Interviewer: How does a small protein grip a surface where greasy side chains lie beside exposed backbone and charged groups? That is the problem at this site on a peroxidase.

The target, possibly a single domain of the enzyme, is: MLILPAGPGAAGTGLPESIGGHPARMTTSADLDQLTEFFSRYGAALTTGDIAVIAGCHALPGMVVADSYSFTFSSPAAVALSFLGAAPTYRDQQIVAAHAQLLDVQRVSTALSLVEVEWEYLDSAGGAVPGERYRYLIRTGADGPLITTVIASR

The starting minibinder, 93 residues long, is: SNFTIEELIKGFIDLTEQKIPRFKFNPNLLPEDREDLHNFVKTKFKYLVKYILKKEPDNQKVKKLAKEHFEKGFPTPVEEFKAIVSVLKKLLE

Designer: Every structure and binding outcome here is a computational prediction, and none comes from an assay.

Interviewer: The first candidate carries F3R, in the binder's opening loop. What happens?

Designer: Predicted binding is sharply reduced. F3 lies against target I51, A52, A55, P76, A77 and A80, whereas the arginine variant cannot be placed reliably. This nonpolar patch probably accommodates a charge poorly.

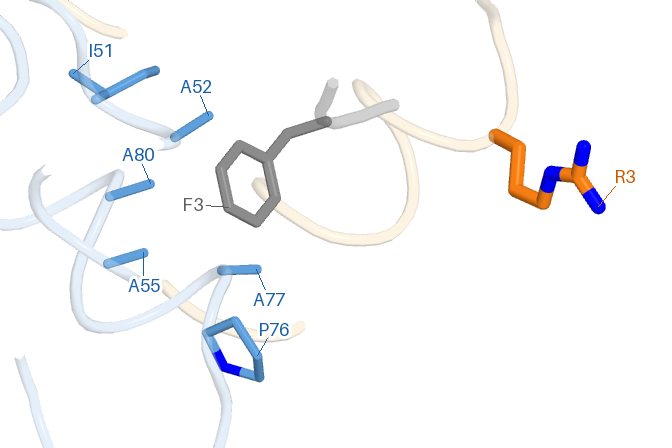
F3R overlaid on the earlier pose, with the old side chain gray, the new orange, and target I51, A52, A55, P76, A77 and A80 blue. In every panel, a dashed line is a polar contact in that particular model; the text goes by what most predictions agree on, which may be fewer bonds.

Interviewer: What about Y51V, in the binder's second helix?

Designer: It reduces predicted binding. Valine still meets target L84, but binder F3, Y47 and L48 lose contact with target A55, P88 and L84, respectively. The larger ring may support the surrounding packing.

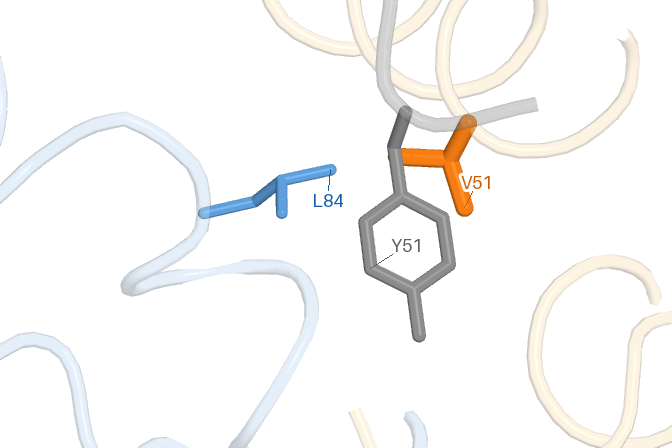
Y51V beside target L84.

Interviewer: And F3N?

Designer: Predicted binding is greatly reduced, and no dependable pose emerges. Asparagine is neutral, so charge alone cannot explain both results here. The target patch seems to need phenylalanine's hydrophobic bulk.

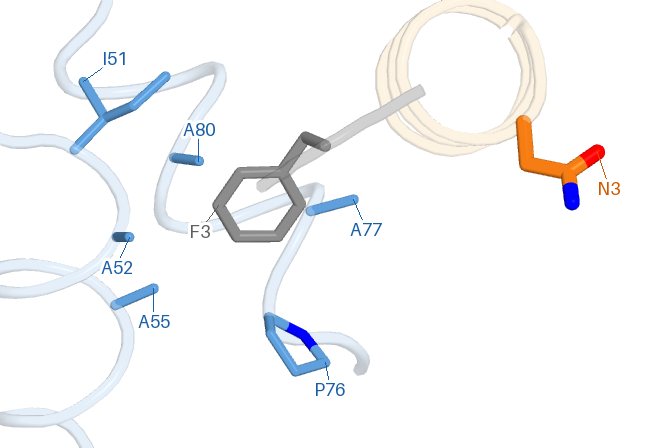
F3N overlaid on the earlier pose, among target I51, A52, A55, P76, A77 and A80.

Interviewer: How does N28I/K44R fare?

Designer: The pair reduces predicted binding. In the loop between the helices, I28 gives up a glancing contact with target S68, and neighbouring L29 loses its packing there. On the second helix, R44 keeps lysine's hydrogen bond to the target backbone at S82, but not at L84. Either substitution could be responsible.

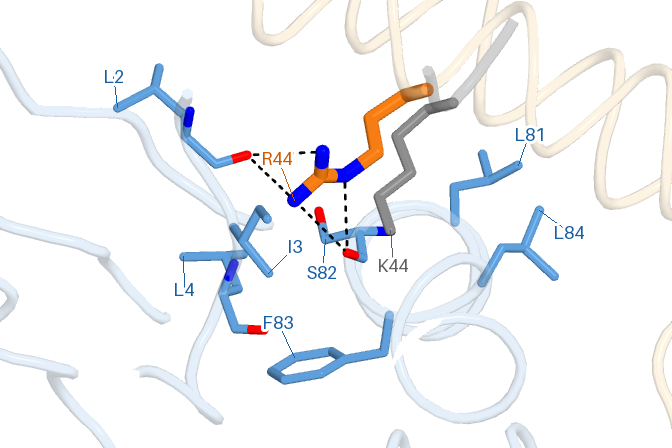
K44R near target L81, S82, F83 and L84.

Interviewer: What does E7K do in the first helix?

Designer: Predicted binding is heavily reduced. Both side chains only graze target A77, yet the pose shifts, and binder Q18, K19 and R22 lose contacts along the target's S70 to T72 strand. Charge reversal may matter, but the local contact doesn't explain it.

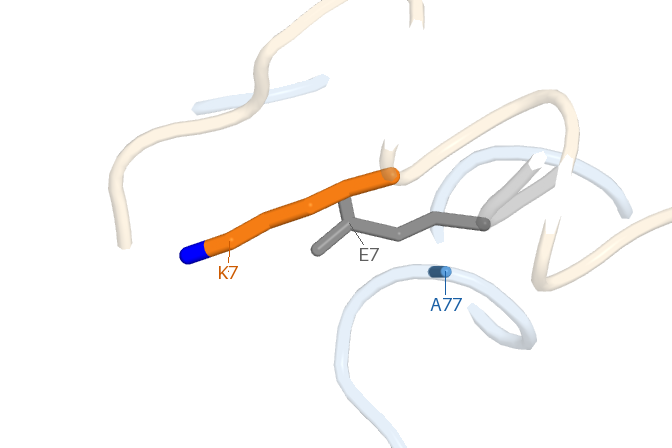
E7K beside target A77.

Interviewer: And K44Q/P75A?

Designer: Predicted binding is improved, and this becomes the working design. Q44 trades lysine's hydrogen bonds for faint contact with target L81 through G85. Binder position 75, in a loop, has no consistent target contact before or after. The contacts leave the gain unexplained.

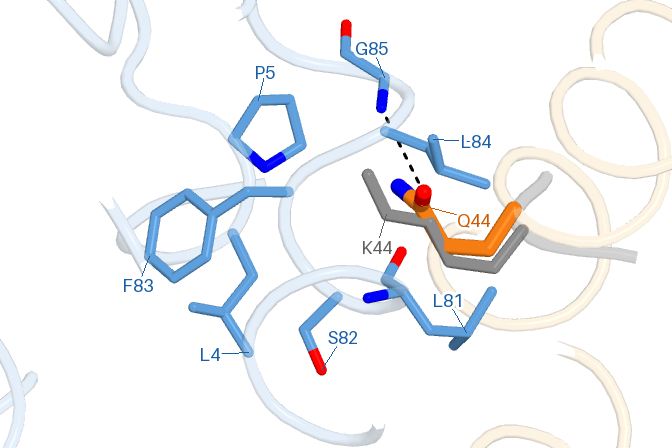
K44Q alongside target L81 through G85.

Interviewer: What follows from Q44V?

Designer: Predicted binding is essentially unchanged. Valine rests on target L81 and S82, which glutamine only skims. Binder L37 and F40 gain target F71, while binder L48 loses target L81. These changes may offset each other, and Q44 stays.

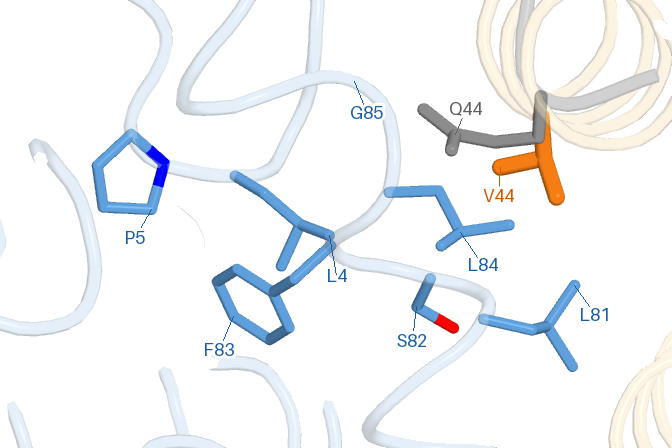
Q44V alongside target L81 through G85.

Interviewer: How about E7F/F12L, both in the first helix?

Designer: Together they greatly reduce predicted binding. F7 settles against target A77, and L12 retains contact with target L81. Despite some gains elsewhere, binder L8 loses target A80, and binder L15 and Q18 lose contacts with the target strand. The helix may sit less well, through either substitution or both.

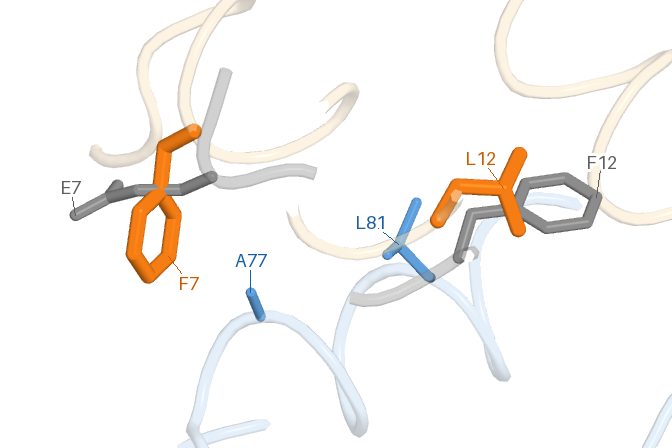
E7F/F12L with target A77 and L81.

Interviewer: And E7L/F12Q?

Designer: Predicted binding is again sharply reduced, this time without a trustworthy pose. Polar glutamine is plausibly a poor partner for target L81, but the loss of binder E7 could also be responsible.

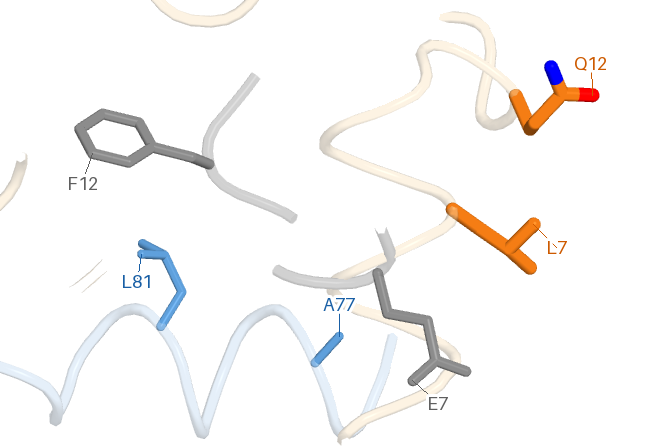
E7L/F12Q overlaid on the earlier pose, with target A77 and L81.

Interviewer: Further along that helix, what does K19F do?

Designer: It improves predicted binding and joins the working design. Both residues lean on target F71, but a phenyl ring probably offers that aromatic side chain a broader nonpolar surface than flexible, charged lysine does.

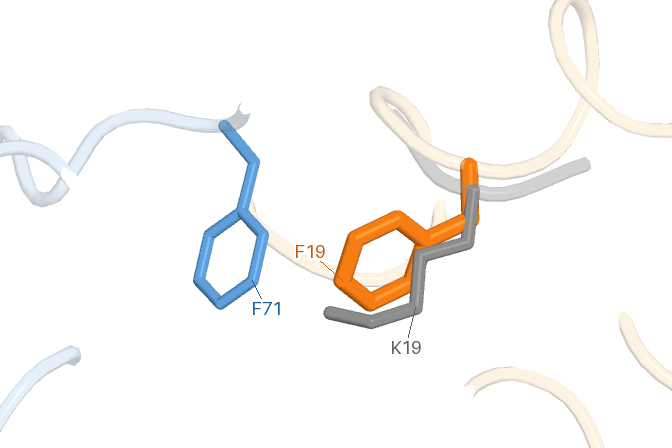
K19F beside target F71.

Interviewer: What about L48Y, on the second helix?

Designer: Predicted binding is reduced. Tyrosine keeps leucine's contacts with target L81 and L84, and binder Q44 even gains a hydrogen bond to the backbone of target S82. The contacts give no clear cause, though the bulkier, more polar residue may fit less comfortably.

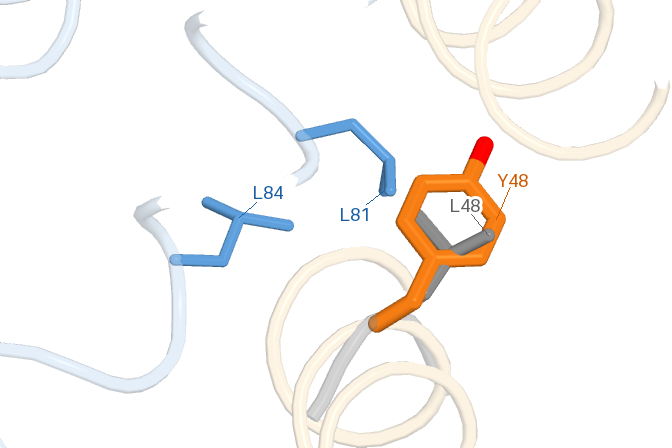
L48Y with target L81 and L84.

Interviewer: And L15Q, on the first?

Designer: This candidate has reduced predicted binding. Leucine nestles against target F71, F73 and A78. Glutamine keeps only F71 of these and adds a hydrogen bond to target S82, which apparently cannot repay the lost hydrophobic packing.

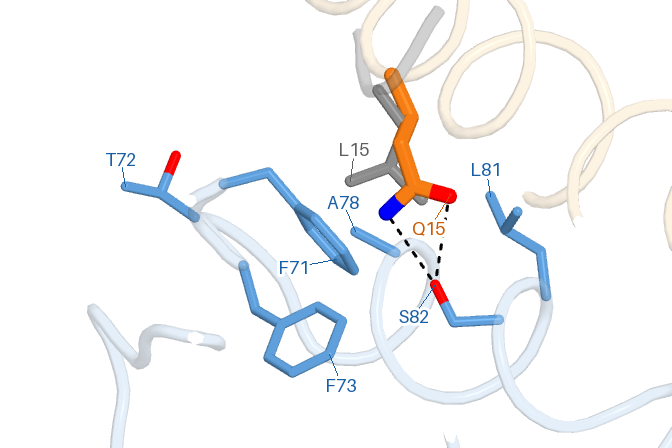
L15Q among target F71, F73, A78 and S82.

Interviewer: How does F19Y/L30S compare?

Designer: Predicted binding is reduced. Y19 still meets target F71. In the connecting loop, S30 keeps its backbone hydrogen bond to target S68 but loses leucine's packing there. That loss or tyrosine's added hydroxyl could be the cost.

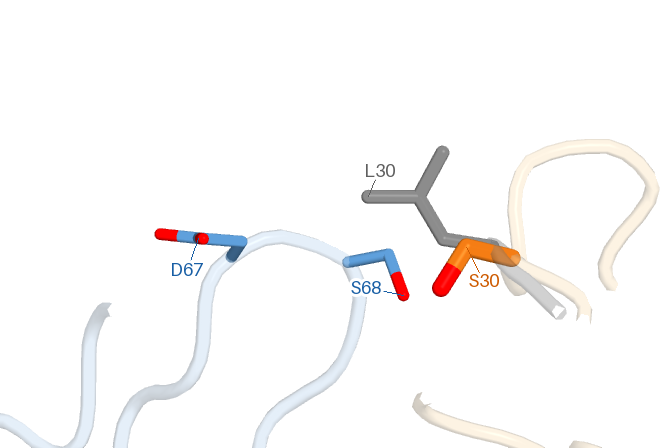
L30S near target D67 and S68.

Interviewer: What happens with D33W/F40T, in the second helix?

Designer: Predicted binding is severely reduced. D33 hydrogen-bonds to target S68 and forms a salt bridge with target R154. Tryptophan does neither, merely lying against target A66, Y69 and R154. F40 contacts target L2, I3 and S82, while threonine hardly reaches the target's N-terminus. Binder L30 also lets go of target S68. Polar anchoring and packing disappear together, so their shares are unknown.

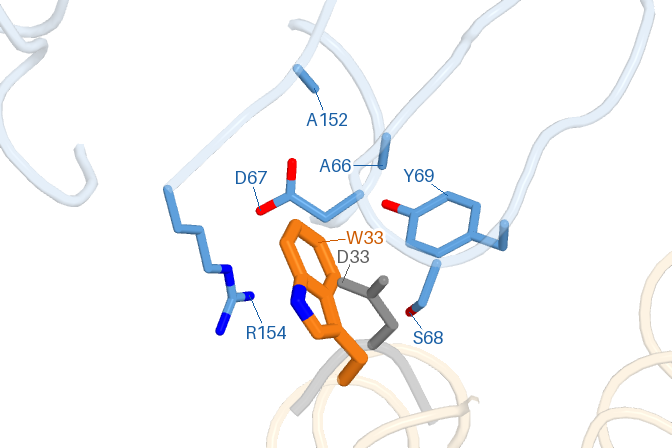
D33W among target A66, S68, Y69 and R154.

Interviewer: And R22I, in the first helix?

Designer: Predicted binding is improved, so I22 enters the working design. Arginine's hydrogen bond to the backbone of target S70 gives way to packing against target Y69, and binder Q44 gains a hydrogen bond to the backbone of target G85. Covering the aromatic ring may be worth more than the old polar contact.

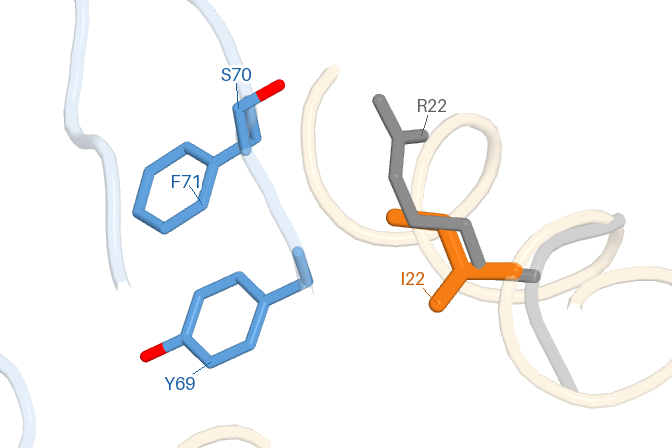
R22I near target Y69, S70 and F71.

Interviewer: What does restoring lysine with Q44K do?

Designer: It leaves predicted binding about unchanged, and Q44 is kept. Lysine bonds to the target backbone at S82 and L84 instead of G85. This hints that P75A mattered in the earlier pair, although no candidate tests it alone.

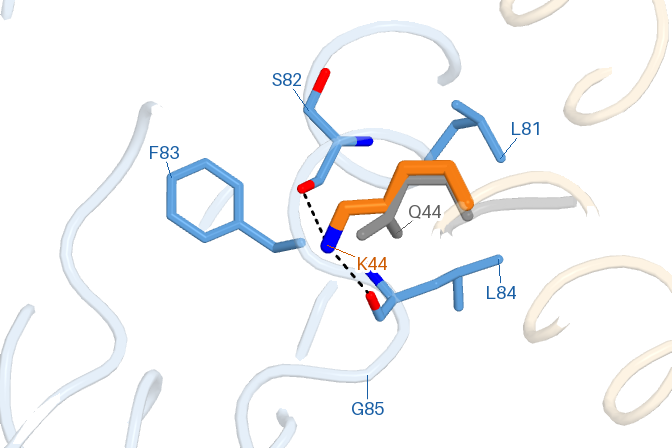
Q44K alongside target L81 through G85.

Interviewer: How about N28H/L29M, in the connecting loop?

Designer: Predicted binding is practically unchanged, and neither is adopted. H28 brushes target S68 as asparagine does, while M29 keeps target Y69 but loses S68. Binder Q18 and I22 also lose packing against target F71 and Y69, respectively, which cautions against explaining the benefit of I22 by that contact alone.

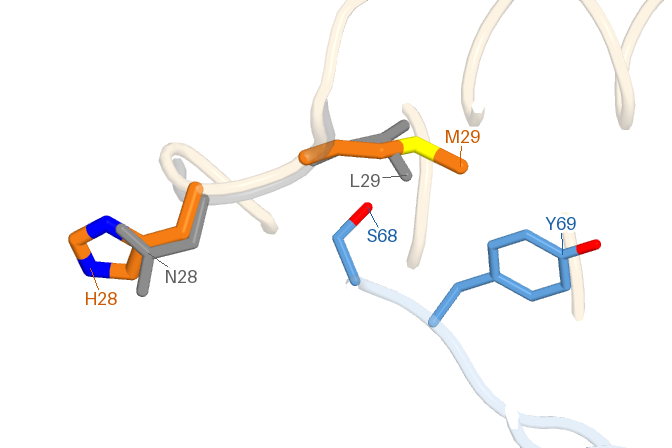
N28H/L29M with target S68 and Y69.

Interviewer: And Y51W?

Designer: Predicted binding is roughly unchanged, so Y51 remains. Tryptophan covers target L84 as tyrosine does. Given the valine result, a large side chain seems to matter more than the exact ring.

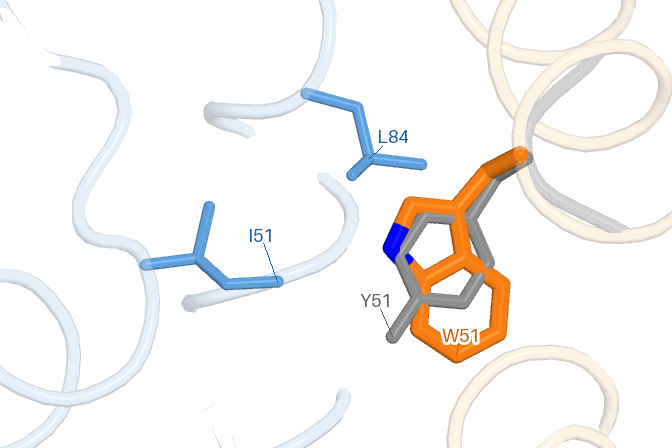
Y51W with target I51 and L84.

Interviewer: Which design comes out best overall?

Designer: The one carrying K19F/R22I/K44Q/P75A, with predicted binding greatly improved over the start. Its sequence is: SNFTIEELIKGFIDLTEQFIPIFKFNPNLLPEDREDLHNFVKTQFKYLVKYILKKEPDNQKVKKLAKEHFEKGFATPVEEFKAIVSVLKKLLE

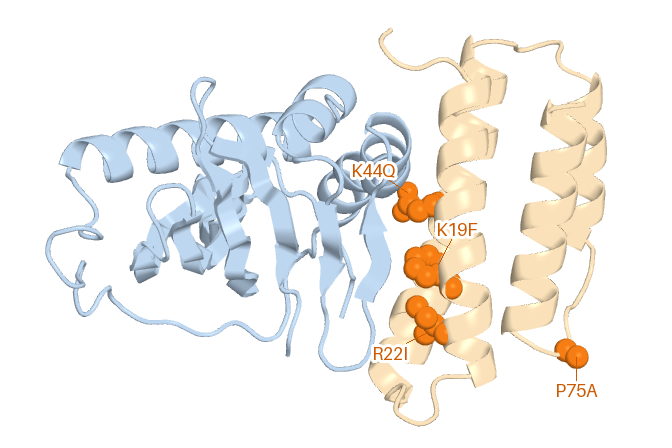
The final complex, with the target pale blue, the binder pale orange, and side chains that differ from the start as orange spheres.

Interviewer: So what does this target want from a binder?

Designer: The predictions favor broad hydrophobic coverage. Binder F3 fills the alanine-rich patch, while nonpolar L15, F19 and I22 cover the target's aromatic Y69, F71 and F73. Against target L81 and L84, the binder does better with leucine than tyrosine at 48, and with a large aromatic than valine at 51. Paired substitutions give less direct support for keeping binder F12, L30 and F40 for packing, and D33 as a polar anchor to target S68 and R154. Binder position 44 accepts glutamine, lysine or valine.

The predictions disfavor polar replacements for binder F3 or L15, even when a new hydrogen bond forms. They also favor keeping binder E7: it scarcely meets the target, yet every candidate that replaces it has greatly reduced predicted binding.